The site on this cytidylate kinase-like family protein posed a mixed chemical problem: a binder had to cover nonpolar side chains spread over several helices and loops while accommodating the charged and polar groups among them.

Target sequence: MDNLLLKLMAESFDRKQAGIVRPMGTDPFITISREFGCQANLLADMLKKELDMSGKQWRIMNKEIIFDAAKELNMDPEIISNISGAIDRTQIDEVMSALSSKYYKSDRKIRQTVASVVTNAAQSGHAIIVGRGGAAITHGLTPAIHIHLIAPIEWRLNSLMQRHSLKREEAFKQLTEIDHKRYKIFRDYVKWAEPIEQLFDLTFNCSTVSHHEMVGMIMNLVSERKLV

Starting minibinder, 77 residues: MSKKFREVLKKLEEISDKNHDSAEELLEAFKKYLKEMKEIIKNSNLSEDDKEFFLILLNIYVKLSLIIYEEKRRKRQ

Folding the sequences together gives this model.
């Protein structure tokens, strides 16, 4: 079973059924947080290739995609209901409808569940967790490397304009709105009182450091911490 | 029952990895196993909070499978 979410479900079910409290794991993980406009998924893919060469298979988890999927189900159950409405409305509908309606009314429960998934992924080890808030959620878990990607606003704007075929005014609006939204989500997940810069082991300026150079420096730290 | 839970998760993964002609076909293939998962969770020794945890995760997995299916379908057009 290669899917990270399914693997976590199987392991968590076994542990919780047996009443076992998970001890702190010894297997490493890496988090990658980013300012909007930086390409964290590309870095994660490149890192995985290097990390896998040591014999252990690493898994990439994009926290933002998992949270968005959970929120879309609860905020708009009609997406699933429309699909189900075209087919038999049996046990699939019962599972989906009951979960969507109940958990939509409890946004905090959904966020707590996603944070638990992120924590479990980190504790299972050999995971690259991509998304803002991942370092804060996993703060205190070791061994780990926490990475932050930043860039000047002009660089990030140009990156967005090129990748999404946006005019400057549109890109600026999206950038500021998304950064604000992600900061608010960060506050909802964690009680981090210090400057967020203190969460990260390495911070890279994407405008002056290539992803190839980042991989080299990260792999050096991986070696120094004996994570592989 | 933990072995049965893991076996049904493997079946869900096998279904997700296959090509489907429609989202309805994907959901129909999931149907039996989602029902089994709901029963396993319902009849488990888990607390009500833990049962909710797994039902939420199962819901997330189905949504992710649909998103991945749609992305693959659009790229093949």

All structures and binding effects here were model predictions, and experiments might show otherwise.

Initially, binder helix 1 lay against the target's N-terminal segment, helix 2 met the region from I83 to I92, and helix 3 contacted several target helices. Each mutant was made from, and compared with, the best design so far, termed the incumbent.

## Mutant 1

For the binder carrying L9->I and L46->Y, predicted association was strongly disfavored relative to the incumbent. Binder L9 had rested against target M1, M9 and A10, and loop residue L46 against target F13, K16 and Q17. The mutant could not be placed reliably. Either β-branching or the larger ring may have spoiled the fit.

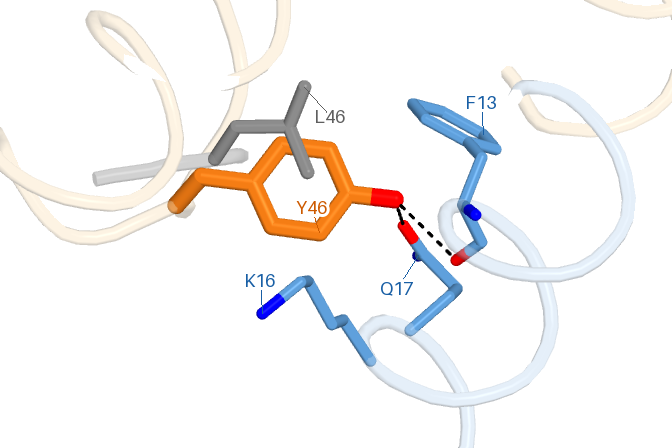
L46->Y beside target F13, K16 and Q17, with the old side chain gray, the new one orange and target residues blue. Only one of the repeated predictions is pictured each time, with dashes for its possible hydrogen bonds; some don't hold up in repeat predictions, and the text doesn't count them.

## Mutant 2

Our model suggested that E13->Q, in helix 1, did not appreciably affect recognition. Glutamine kept the packing with target M1 and L6 and the hydrogen bond to the D2 backbone, but lost that to N3. The negative charge thus seemed dispensable, although the incumbent was retained.

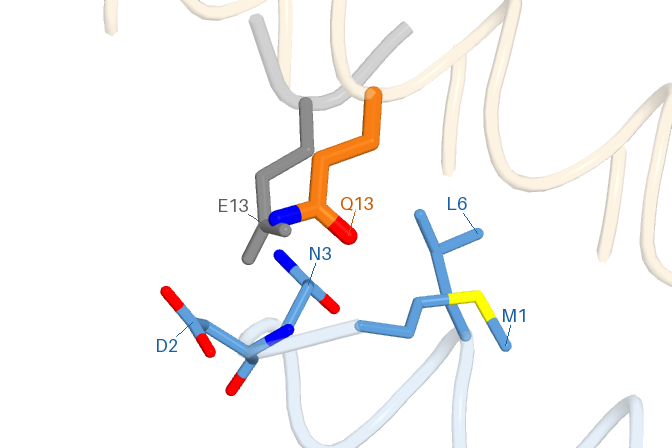
E13->Q with target M1, D2, N3 and L6.

## Mutant 3

Predicted affinity after S44->V stood level with that of the incumbent. This loop position kept its contact with target F13 and added Q17, which exchanged a hydrogen bond to the binder's N45 backbone for one to S2. These changes apparently balanced, and the mutation was not kept.

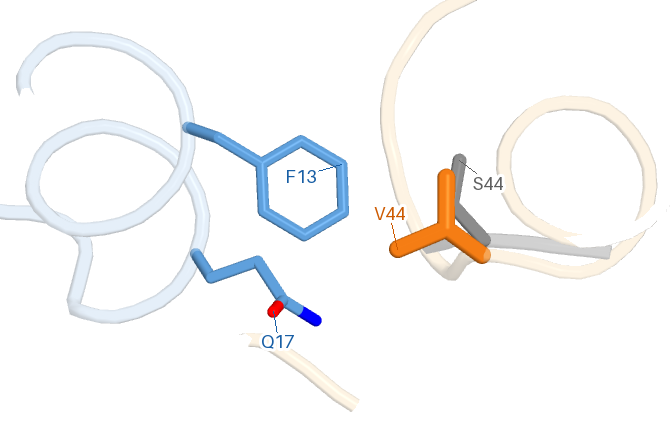
S44->V near target F13 and Q17, with the old binder laid onto the new pose.

## Mutant 4

With E28->Q and I40->T, computed association was on par with the incumbent's, and neither was adopted. Both helix 2 positions were peripheral. Binder E28 had lacked a stable partner and Q28 only grazed target E94, while either residue at position 40 merely brushed target F13.

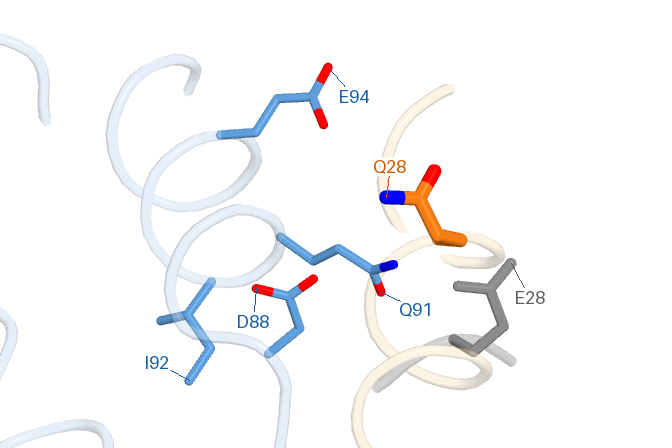
E28->Q with target D88, Q91, I92 and E94.

## Mutant 5

Our model suggested that L34->S with L55->K hindered recognition, and the pair was discarded. Binder L34, in helix 2, had lightly touched target V95, and L55, in helix 3, had leaned on target L99. Neither replacement held a contact, and the salt bridge from binder E52 to target K109 disappeared. Polar side chains probably suited this nonpolar patch poorly, though their effects were not separated.

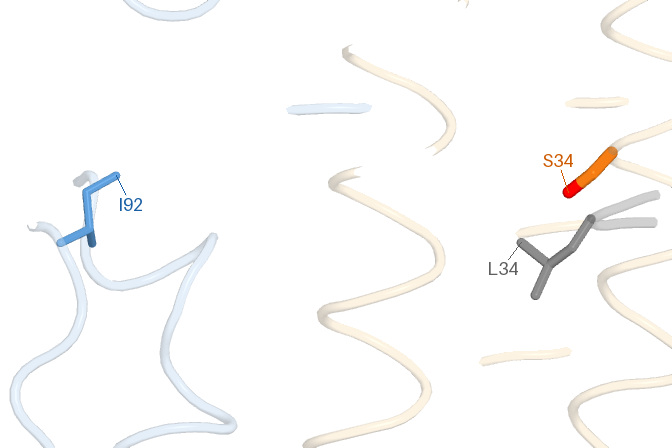
L34->S with target I92.

## Mutant 6

Expected affinity after D50->R and I60->T fell far below that of the incumbent. In helix 3, D50 had formed a salt bridge with target K16, and I60 had contacted target A70. No dependable binding geometry emerged. Repulsion from the lysine, a hydroxyl in nonpolar surroundings, or both could have been responsible.

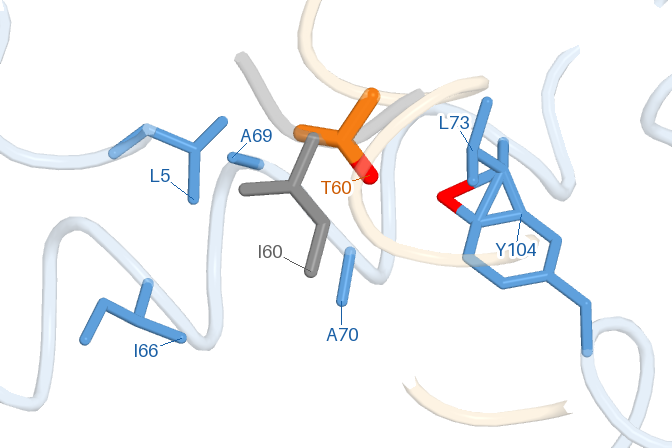
I60->T amid target L5, I66, A69, A70, L73 and Y104.

## Mutant 7

For the binder carrying E52->R and N59->F, both in helix 3, modelled association was disfavored relative to the incumbent. Position 52 traded its salt bridge with target K109 for contact with Y103. Binder F59 kept the asparagine's partners, target L73 and L99, and added I80 and M96. The charge reversal may have outweighed this packing, or the ring itself may have fitted poorly.

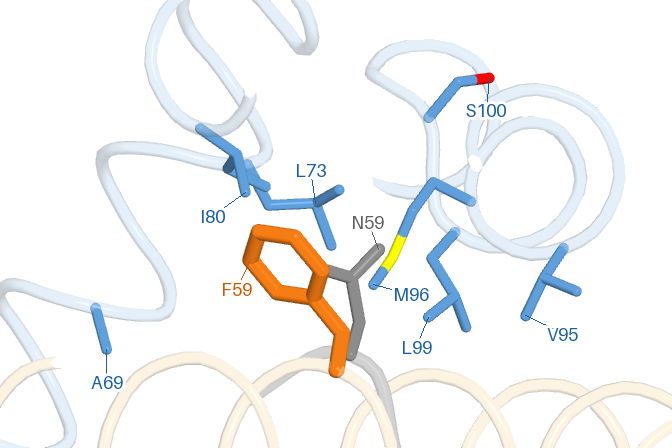
N59->F with target residues including L73, I80, M96 and L99.

## Mutant 8

Our model suggested that K38->W with I56->W severely hindered recognition. Binder K38, in helix 2, had made no persistent contact, whereas I56, in helix 3, had sat against target T113. Crowding by tryptophan was plausible, but the complex was too uncertain to implicate either mutation.

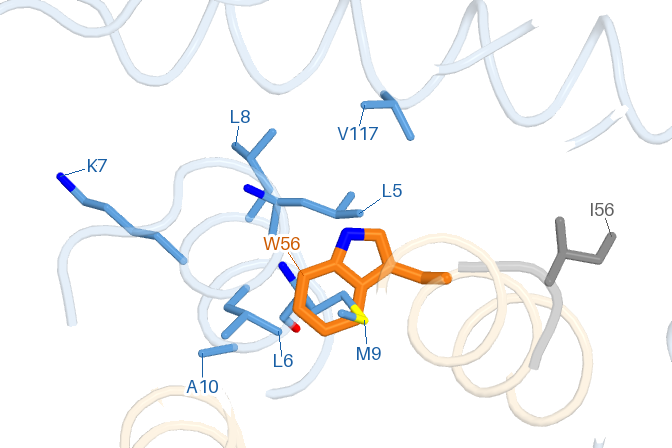
I56->W with target L5 through A10 and V117, the mutant laid onto the earlier design's pose.

## Mutant 9

Predicted affinity after K63->Y stood above that of the incumbent, which this mutant replaced. The helix 3 lysine had contacted target A69 and L73; tyrosine kept both and also reached E72, I79 and I83. Its broad ring probably covered this largely nonpolar surface better than a flexible, charged chain.

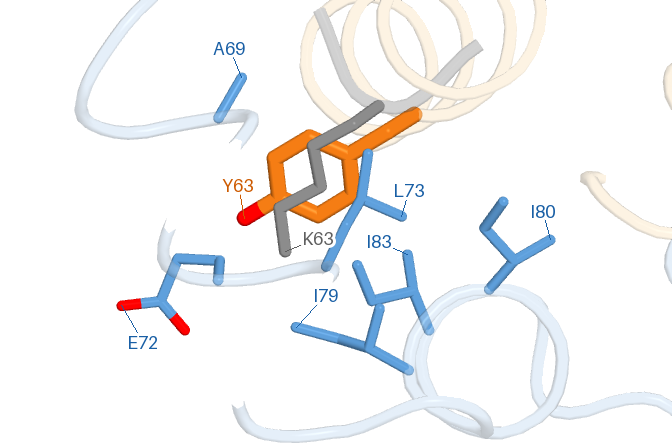
K63->Y among target A69, E72, L73, I79, I80 and I83.

## Mutant 10

With F5->V and I56->E, computed association was strongly disfavored relative to the new incumbent. In helix 1, F5 had spanned target M9, A10 and F13, but valine reached only F13. Binder E56 still met target T113 and gained a salt bridge with K105. That pairing apparently could not offset the lost aromatic packing, the cost of desolvating a carboxylate, or both.

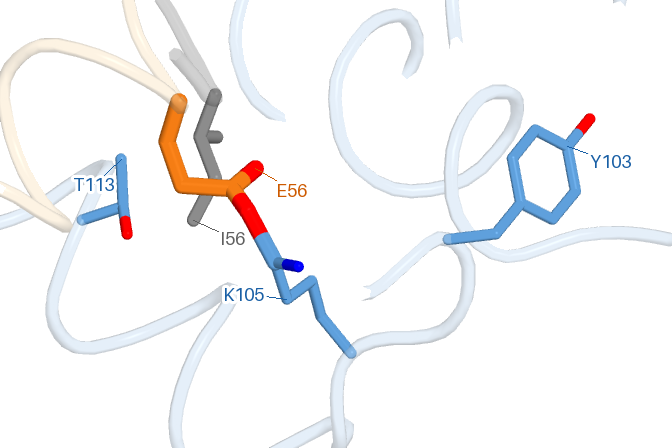
I56->E with target Y103, K105 and T113.

## Mutant 11

Our model suggested that L55->Y left recognition essentially unchanged, and it was not carried forward. Binder L55 only skimmed target L99 in the incumbent, whereas tyrosine settled against it. The position seemed to have room for a ring without benefiting from it.

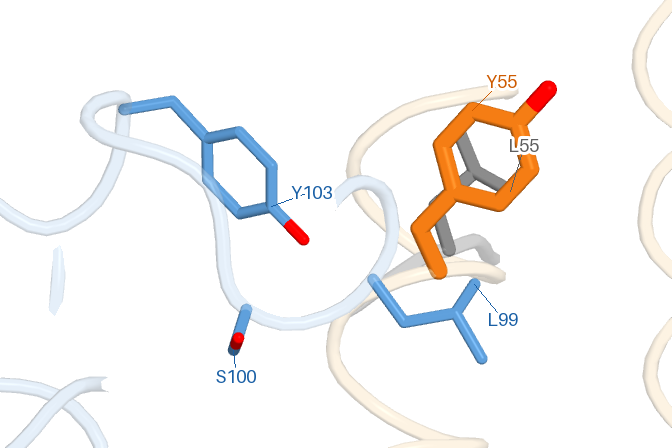
L55->Y beside target L99, S100 and Y103.

## Mutant 12

Expected affinity after L9->F and L57->V stood below that of the incumbent. Binder F9 kept target A10 but exchanged M1 and M9 for L6 and K7, while V57, in helix 3, kept target M9 and added L5. Binder E13 lost its hydrogen bonds to the target D2 and N3 backbones. The larger ring may have displaced the target's N terminus, although valine could also have contributed.

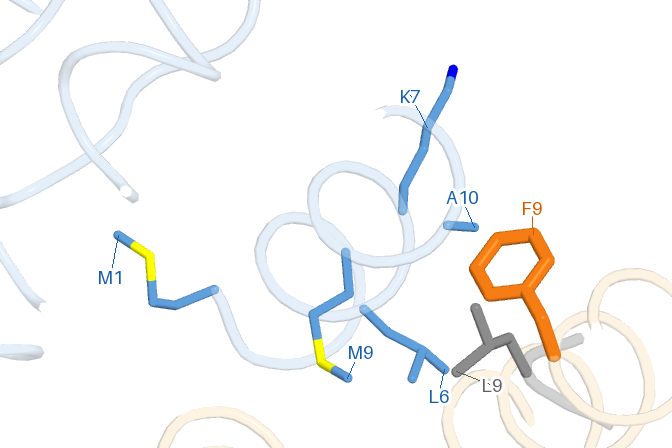
L9->F with target M1, L6, K7, M9 and A10.

## Mutant 13

For the binder carrying F54->Y and E70->S, predicted association was favored over the incumbent's, and both helix 3 mutations were carried forward alongside Y63. Binder Y54 preserved the ring's packing with target M9, F13 and K16, and added hydrogen bonds to S12 and to the backbones of S12 and F13. Binder E70 had scarcely reached target I83, whereas S70 hydrogen-bonded to target S84. Either new hydroxyl, or both, could have supplied the gain.

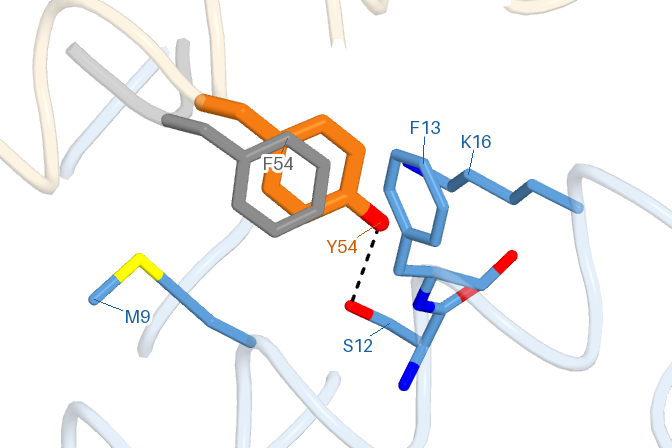
F54->Y with target M9, S12, F13 and K16.

## Mutant 14

Our model suggested that D17->K with F53->E had little net effect on recognition, so the incumbent remained. Previously unengaged, position 17 in helix 1 formed a salt bridge with target D2. In helix 3, F53 had covered target T113, S116 and V117; glutamate kept T113, hydrogen-bonded to S116 and paired with K109, which lost its bridge to binder E52. Polar gains may have balanced the losses.

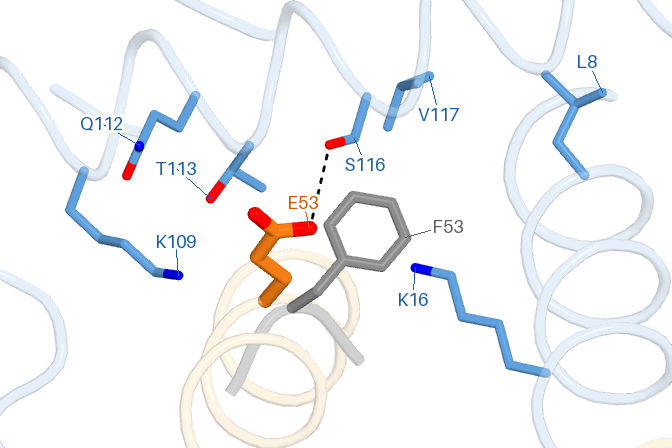
F53->E with target residues including K109, T113, S116 and V117.

## Mutant 15

Computed affinity after K3->E and Y61->F stood below that of the incumbent. Position 3, in helix 1, had no lasting contact in either form, and F61, in helix 3, met target N3 and L6 as tyrosine had. These contacts did not explain the decline.

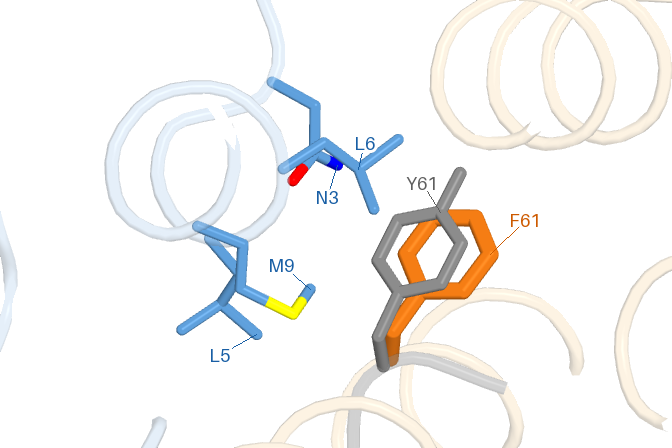
Y61->F with target N3, L5, L6 and M9.

## The resulting design

Mutant 13, combining F54->Y, K63->Y and E70->S, was the best overall. It had a confidently modelled interface and was predicted to bind far better than the starting design.

Final sequence: MSKKFREVLKKLEEISDKNHDSAEELLEAFKKYLKEMKEIIKNSNLSEDDKEFYLILLNIYVYLSLIIYSEKRRKRQ

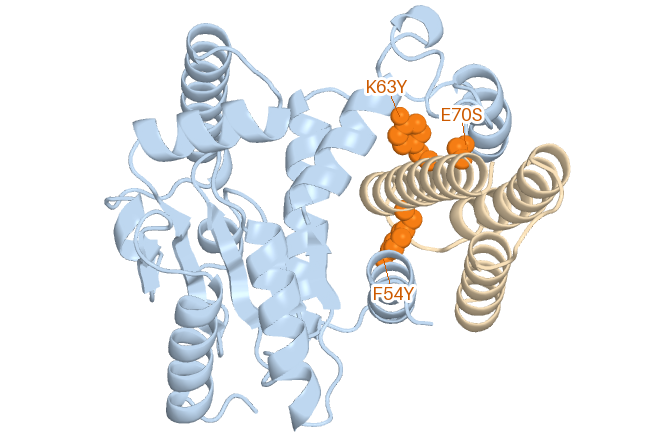
The final complex, with the target pale blue, the binder pale orange and side chains differing from the start as orange spheres.

## What the predictions favored

The predictions favored a nonpolar interface centered on binder helix 3 and supplemented by hydrogen bonds. Tyrosine at binder position 63, against target A69, E72, L73 and I83, was the only gain isolated by a single mutation. Binder Y54 and S70 were favored as a pair, offering hydroxyls to target S12 and S84, respectively.

The preferred binder also kept aromatic F5 and aliphatic L9 and L57 around target M9, aliphatic I56 and I60 at target T113 and A70, and nonpolar residues at binder positions 34 and 55 near target L99. Its acidic D50 and E52 faced target K16 and K109. Binder positions 13, 28, 40 and 44 tolerated the substitutions tried, as did 17 and 53 together.

The changes to avoid, all inferred from double mutants, were positive charges facing those lysines, smaller or polar replacements at binder positions 5, 34, 55, 56 and 60, reshaping of L9, added bulk at 46, 56 or 59, and K3->E combined with Y61->F. Additional contacts alone did not ensure better predicted binding.